The target is a DUF4376 domain-containing protein from Desulfovibrio.

Target sequence: MTTLYAYHPATGEYLGSRPAQIVNGRELTRSAHATTTPPPDIPDGHAARWTGAIWECVEDHRRRLDATGTPQSGTAYWLPGEGDDWQSPPRYMKALGPLPAGAVTERPAPTLDEARAAALAALNAAFAAAEAEGRVMSSAGFVIDATERSNRDIEGLITSMEATSTPQTVFCAADNSFHSVTLEQLRAMRLEVIAHGQALYARKWALRQAIEAAETVAGLQGIVISFAEVNA

Starting binder sequence: MDEIYKLVDEVLNKGKLSEKKRDRLYDILEEYSSAESLASGKGREGLLEEWKEAKEELKEEIKEFIKEIKENQ

In silico complex, binder last:
Amino acid sequence: MTTLYAYHPATGEYLGSRPAQIVNGRELTRSAHATTTPPPDIPDGHAARWTGAIWECVEDHRRRLDATGTPQSGTAYWLPGEGDDWQSPPRYMKALGPLPAGAVTERPAPTLDEARAAALAALNAAFAAAEAEGRVMSSAGFVIDATERSNRDIEGLITSMEATSTPQTVFCAADNSFHSVTLEQLRAMRLEVIAHGQALYARKWALRQAIEAAETVAGLQGIVISFAEVNA
Amino acid sequence: MDEIYKLVDEVLNKGKLSEKKRDRLYDILEEYSSAESLASGKGREGLLEEWKEAKEELKEEIKEFIKEIKENQ
């Protein structure tokens, strides 16, 4: 009984073996994309590829996923000669064969200056986001926006109410609900918005000082840039 | 045994085919066997679908050829 060894029509990659089908006493041994030549034993990290005449053993660096989408194999690489740096995403081969010339399999390291600059940029971006999304639980019993606009809007309401001797006004909470508030409540709310902003700046300063003081790339990468503990 | 292989076996057992028609029938059958293997293989999902379609087209081609053979006997 003849064994057929199938190969991929486009790439030549070995796909597996089967016995030749027999129909009316004739073996079907002329099937396209198969050979009767068995592939050699193939070491880990390699595949068999049909050349048209023989099997060759080729490196297999392709990213492979299991049935659940979990990575099982593959070689992450970078090409520093093509401009890849420490922030570049890894590359993966899409075909069988060796890695390109000049490939490195470890992520390029940043210089200390590069890592510090990246940490400062990340701090500025995180602070800008925290400022824009600022919220605080007010003493009036509802969550308010705690932004620079919020500060100006509350100040404007206080000024108007004082000038017109108005004892209460309607205020829009962070969730777009409406609440009746007194002048005393607005004064407290304004101080709470100011205090929130001061807490954001204090956190930013502490993180900036840590970033500026770090003496290693590992130290810089270990600094957690977060404002979550300040926001409501 | 695949239904197609049984149908071809029956036609061949009746023994009335010219050598030329016999060769053509086996040639189509070889293509069918290849498509069957690739459709069940370790290819990409999209590639597997292409070969499933090829297998079904070849199945119908075999059936049509068998029908022509029976009508001309």

All structures and binding outcomes described here are computed predictions, and none comes from an assay.

The first design edits the starting binder, which is the reference until bettered: asparagine 13 to phenylalanine, glutamate 30 to aspartate and leucine 47 to isoleucine. Asn13 hydrogen-bonds to target Asn24, Glu30 to the backbone of target Thr29, Arg30 and Ser31, and Leu47 rests on target His8. With these edits applied, predicted binding goes down. Ile47 still meets target His8, but Phe13 loses its hydrogen bond, and Asp30 bonds only to target Arg30, probably because of its shorter reach.

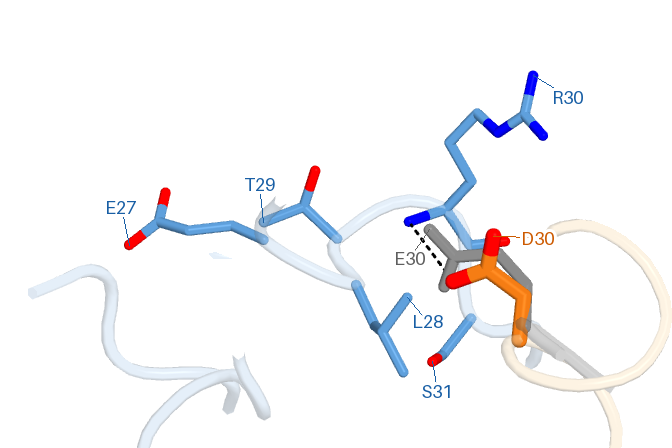
Glutamate 30 to aspartate beside target Leu28 through Ser31, with the old side chain gray, the new one orange and the target blue. Each close-up shows one of several predicted models, with close polar atoms joined by dashes; the description keeps to bonds found in a majority of the models.

The next design changes asparagine 13 to histidine and glutamate 30 to isoleucine, replacing the same partners of target Asn24 and the Thr29–Ser31 loop. The effect is a large reduction in predicted binding. No reliable pose emerges, though short, branched isoleucine may fit this loop poorly.

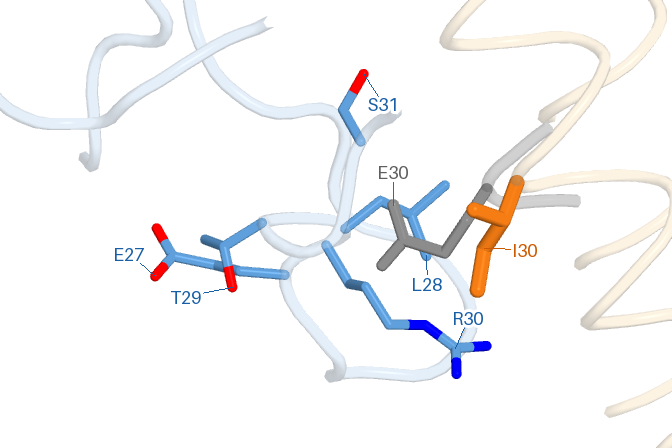
Glutamate 30 to isoleucine beside target Leu28 through Ser31.

Tyrosine 26 to histidine comes with leucine 38 to asparagine. Tyr26 hydrogen-bonds to the backbone of target Val23 and lies against target Arg26 and Leu28, while Leu38 contacts target Pro9 and His33. Following these edits, modelled binding is greatly reduced. The binder's placement is uncertain, but both replacements are more polar and plausibly sacrifice hydrophobic packing.

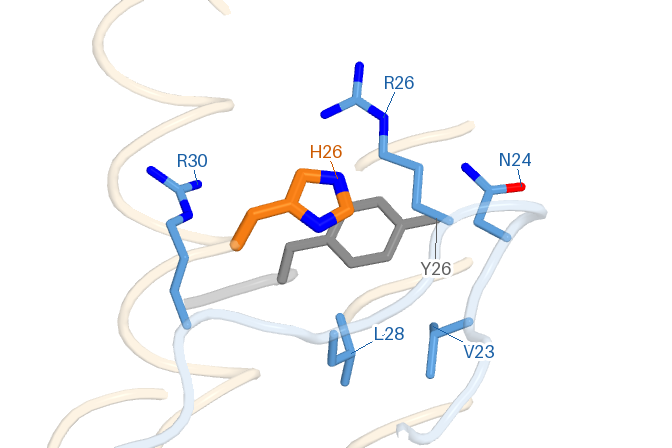
Tyrosine 26 to histidine near target Val23, Arg26 and Leu28.

Tyrosine 26 to serine and glutamate 30 to threonine alter two residues that both touch target Leu28. The binder ends up with far worse predicted binding. The model cannot settle on a pose, perhaps because neither short side chain reaches the target loop.

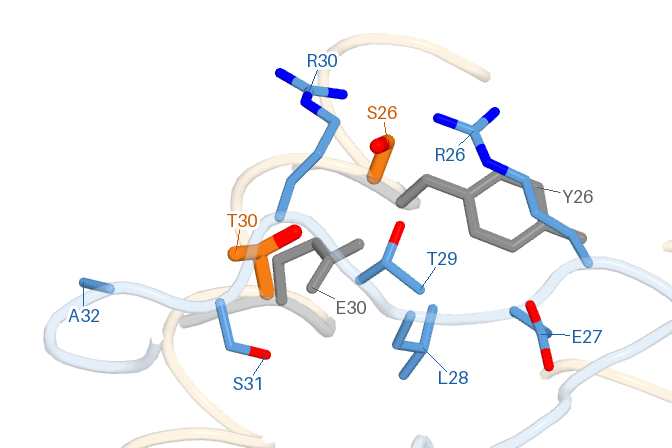
Tyrosine 26 to serine and glutamate 30 to threonine, overlaid on the reference pose near target Arg26 through Ala32.

Another design combines aspartate 9 to glutamate, serine 37 to histidine and leucine 47 to threonine. Asp9 hydrogen-bonds to target Asn24, Ser37 to target Arg18, and Leu47 contacts target His8. If these edits are applied, binding is expected to fall sharply. His37 gains contacts with target Leu4, Ala6 and Ser17 but lacks the hydrogen bond, Thr47 only grazes target His8, and bonds to the side chain of target Asn24 disappear. These losses may outweigh the added packing.

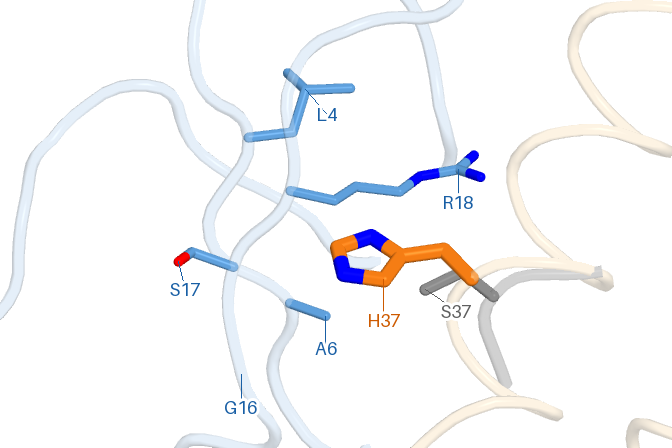
Serine 37 to histidine near target Leu4, Ala6 and Arg18.

Glutamate 30 to arginine and serine 37 to phenylalanine replace hydrogen-bonding partners of the target's Thr29–Ser31 loop and Arg18. Relative to the reference, this does essentially nothing to predicted binding, and the edits are not kept. Binder Arg30 lies against target Leu28 and Arg30 despite nearby positive charges, and Phe37 covers target Ala6, Leu15, Gly16 and Arg18. The new packing may offset repulsion and lost hydrogen bonds.

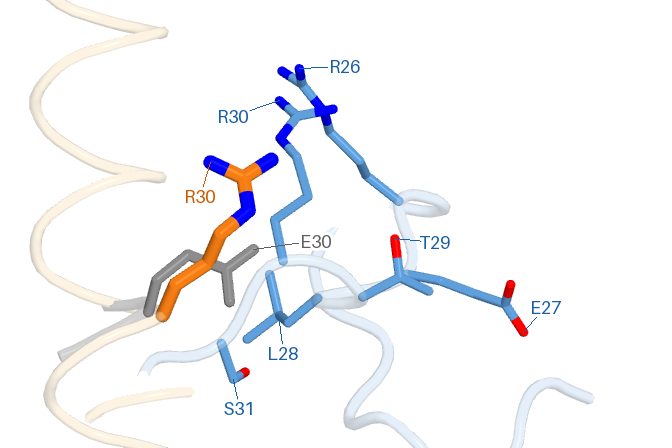
Glutamate 30 to arginine near target Arg26, Leu28 and Arg30.

Tyrosine 26 to arginine is paired with arginine 44 to tyrosine. Tyr26 contacts target Val23, Arg26 and Leu28, whereas Arg44, in a binder loop, has no consistent partner. Following the edits, computed binding is much reduced. There is no dependable pose, although trading an aromatic ring for a positive charge beside target Arg26 is a plausible cause.

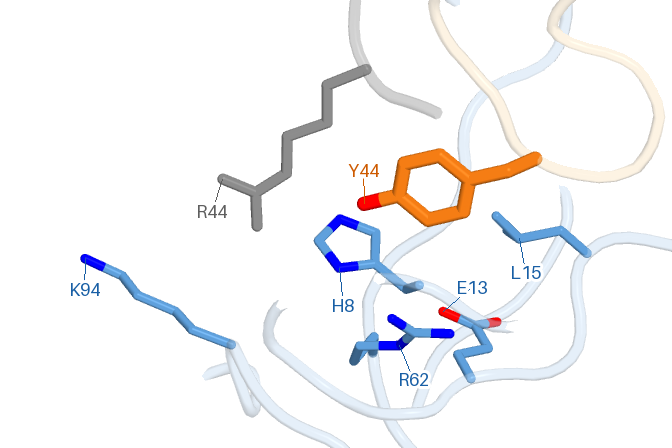
Arginine 44 to tyrosine, overlaid on the reference pose near target Glu13, Leu15 and Arg62.

Next come tyrosine 5 to threonine and serine 34 to phenylalanine. Tyr5 rests on target Gln21 and Val23, and Ser34 hydrogen-bonds to the backbone of target Ala32. This binder ends up binding far worse in the prediction. Phe34 contacts target Ser31 through Ala34, but Thr5 scarcely reaches target Val23, and binder Asp9 loses contacts with target Asn24. Either the missing ring or the added bulk could loosen the first helix's hold.

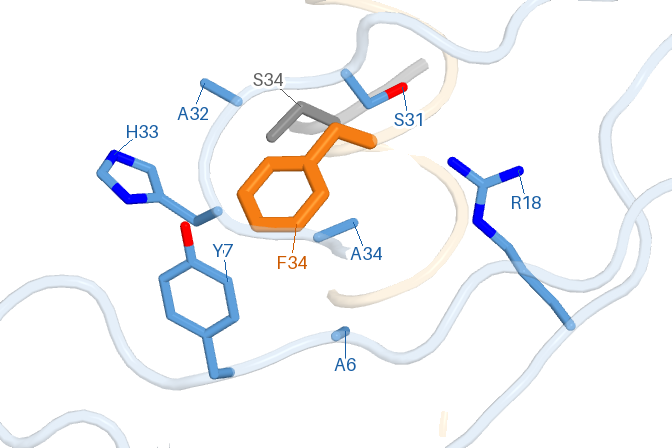
Serine 34 to phenylalanine beside target Ser31 through Ala34.

Glutamate 30 to proline, leucine 38 to alanine and lysine 42 to arginine are made together. Glu30 engages the target's Thr29–Ser31 loop, Leu38 contacts target Pro9 and His33, and Lys42 brushes target Leu15. With these edits, predicted binding drops steeply. The binder cannot be placed reliably; proline probably disturbs its second helix, and alanine offers less surface than leucine.

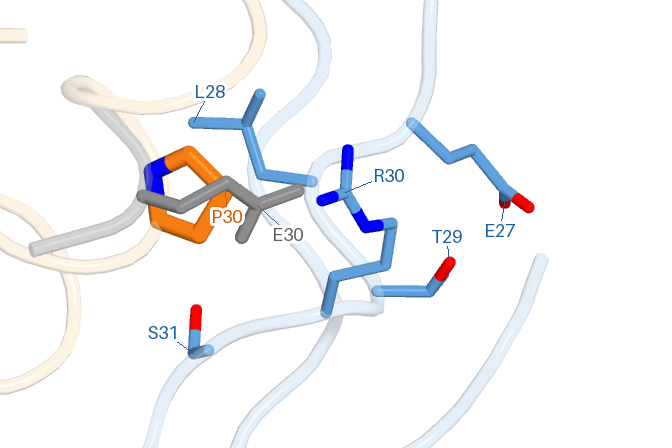
Glutamate 30 to proline, overlaid on the reference pose near target Leu28 through Ser31.

Glutamate 30 to tyrosine accompanies serine 33 to aspartate. Glu30 hydrogen-bonds to that same loop, while Ser33 only skims target Arg18, Leu28 and Ser31. The effect is to improve predicted binding, and this design becomes the reference. Tyr30 gives up the hydrogen bonds but still lies along target Leu28, Arg30 and Ser31. Asp33 forms a salt bridge with target Arg18 and a hydrogen bond with target Ser31. The ring likely preserves packing while aspartate adds a charged anchor, although neither edit is tested alone.

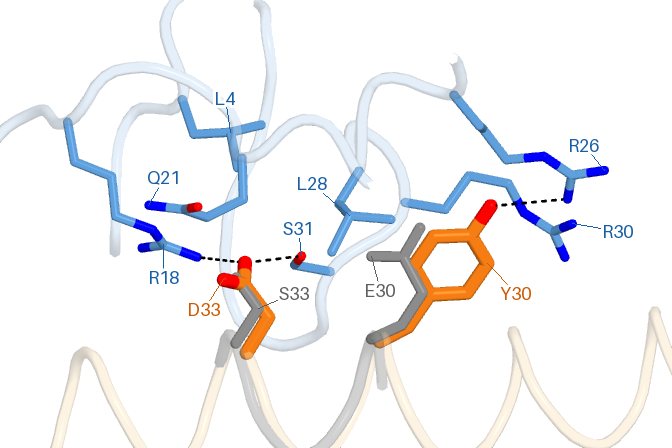
Glutamate 30 to tyrosine and serine 33 to aspartate near target Arg18, Leu28, Arg30 and Ser31.

This reference receives leucine 12 to tyrosine, leucine 38 to alanine and arginine 44 to histidine. Leu12 touches target Asn24 and Leu38 target Pro9, while Arg44 now contacts target Leu15 and forms a salt bridge with target Glu13. Following these edits, modelled binding is greatly reduced. No trustworthy pose results, but losing leucine packing or the salt bridge could contribute.

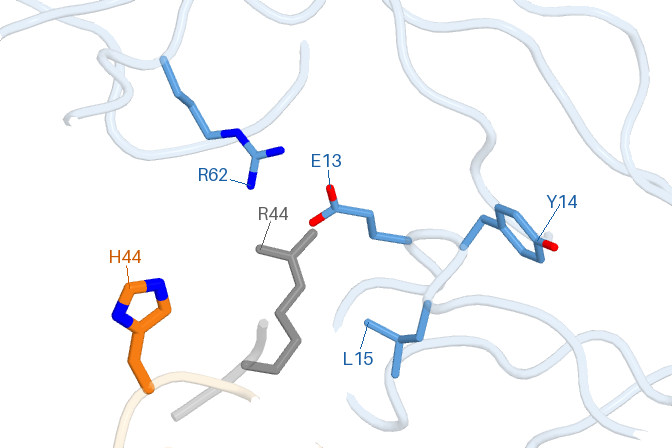
Arginine 44 to histidine, overlaid on the reference pose near target Glu13, Leu15 and Arg62.

Valine 8 to serine, serine 34 to glycine and glutamate 60 to alanine follow. Val8 touches target Val23, Ser34 hydrogen-bonds to target Ala32, and Glu60 has no regular target partner. The binder ends up with better predicted binding, and all three edits enter the reference. Binder Tyr30 gains a backbone-to-backbone hydrogen bond with target Ala32, and binder Trp51 reaches target His33, although contacts with target Val23 and Asn24 thin out. Glycine, lacking a side chain, may let the helix approach the loop, but its contribution is not isolated.

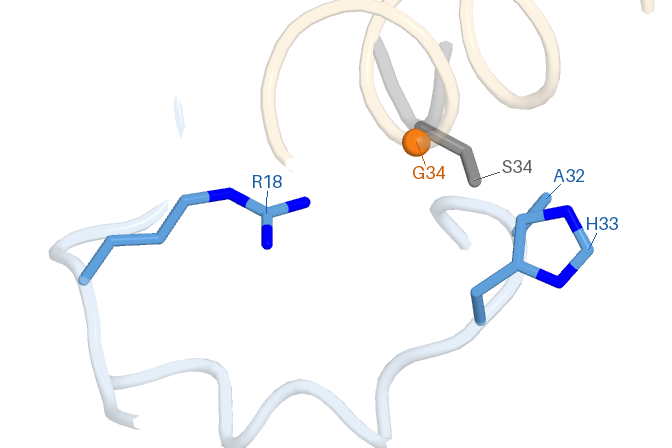
Serine 34 to glycine near target Arg18, Ala32 and His33.

Lysine 21 to glutamine is combined with serine 37 to glycine. Lys21 makes no lasting target contact, and Ser37 hydrogen-bonds to target Arg18. With both applied, predicted binding stays about flat, and the reference stands. Gly37 hardly meets target Arg18, but the backbone of binder Asp33 gains a hydrogen bond to it, possibly compensating.

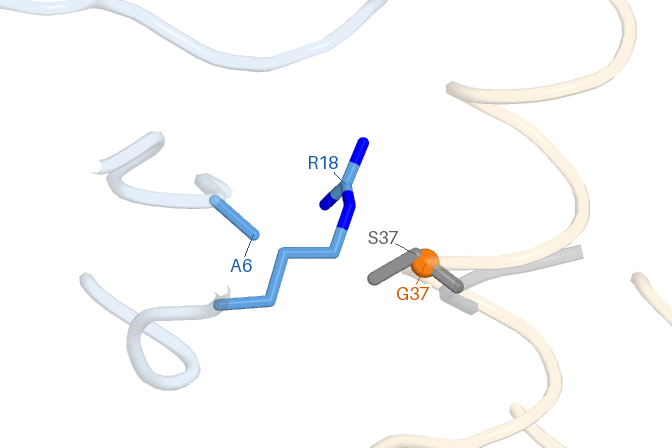
Serine 37 to glycine near target Ala6 and Arg18.

Aspartate 9 to isoleucine comes with arginine 22 to aspartate. Asp9 hydrogen-bonds to the backbone of target Asn24, and Arg22 sits near the similarly charged target Arg26. What this design does to computed binding is reduce it. Asp22 forms a salt bridge with target Arg26, while Ile9 contacts target Val23 and Asn24 without the hydrogen bond. That bond may be worth more than the new charge pair.

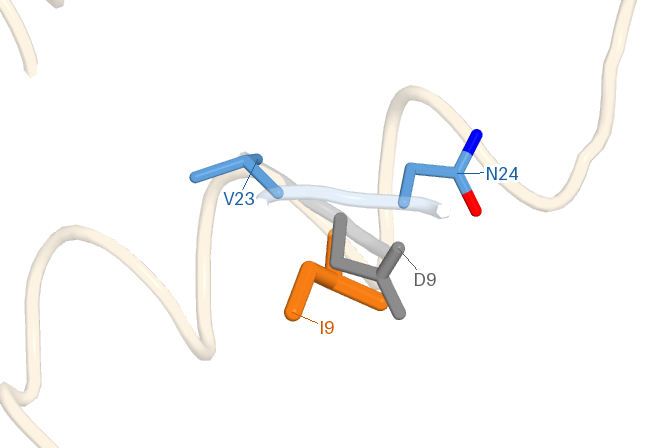
Aspartate 9 to isoleucine beside target Val23 and Asn24.

Another design carries leucine 12 to tyrosine, asparagine 13 to aspartate and arginine 22 to lysine. Leu12 rests on target Asn24, Asn13 grazes it, and Arg22 neighbors target Arg26. Following these edits, predicted binding is reduced. Tyr12 keeps the contact, while Asp13 and Lys22 have no stable partners. New hydrogen bonds form to target Asn24, but binder Tyr26 loses its bond to target Val23 and its packing against target Arg26, which may explain the decline.

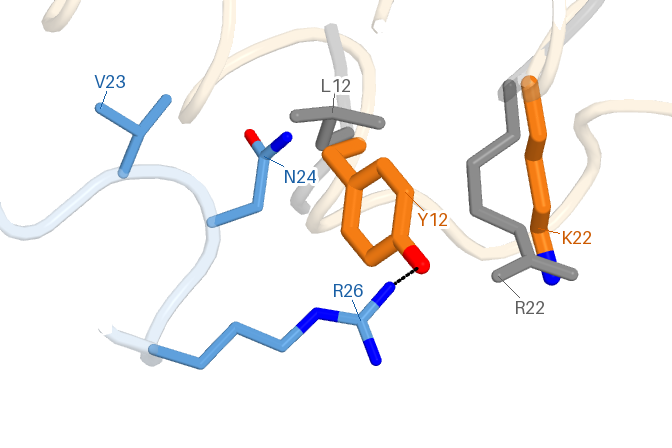
Leucine 12 to tyrosine and arginine 22 to lysine near target Val23, Asn24 and Arg26.

Leucine 29 to methionine joins aspartate 33 to tryptophan and serine 37 to glutamine. Leu29 lightly touches target Val23 and Leu28, and both Asp33 and Ser37 engage target Arg18. The binder ends up with far worse predicted binding. Its pose is unresolved, but tryptophan cannot keep the salt bridge, and the larger side chains may crowd the site.

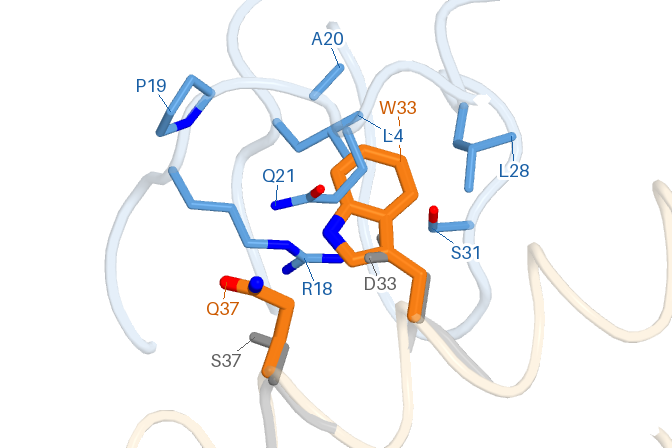
Aspartate 33 to tryptophan and serine 37 to glutamine, overlaid on the reference pose near target Arg18, Leu28 and Ser31.

The best design carries valine 8 to serine, glutamate 30 to tyrosine, serine 33 to aspartate, serine 34 to glycine and glutamate 60 to alanine. It is predicted to bind better than the starting binder, with a confidently modelled interface.

Final binder sequence: MDEIYKLSDEVLNKGKLSEKKRDRLYDILYEYDGAESLASGKGREGLLEEWKEAKEELKAEIKEFIKEIKENQ

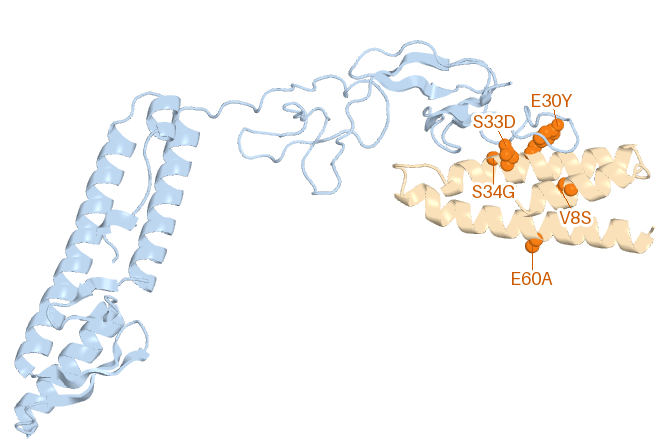
The final complex, with the target pale blue, the binder pale orange and side chains that differ from the start as orange spheres.

The predictions favor an interface centered on the binder's second helix, though the grouped edits make each preference an inference. Tyr26 and a long side chain at position 30, tyrosine in the best design, cover target Leu28 and its neighbors. Aspartate at 33 complements target Arg18, and glycine at 34 leaves room beside target Ala32. Position 37 is more permissive, with glycine and phenylalanine each appearing in a design of similar predicted binding to its reference. On one flank, binder Tyr5, Asp9 and Leu12 supply packing and a hydrogen bond around target Val23 and Asn24. On the other, the binder's hydrophobic Leu38, Leu47 and Trp51 cover target His8, Pro9 and His33.

The predictions disfavor designs that replace binder Tyr26 or Asp9, put a short side chain or proline at 30, add bulky rings at 33 or 34, or make position 38 small or polar.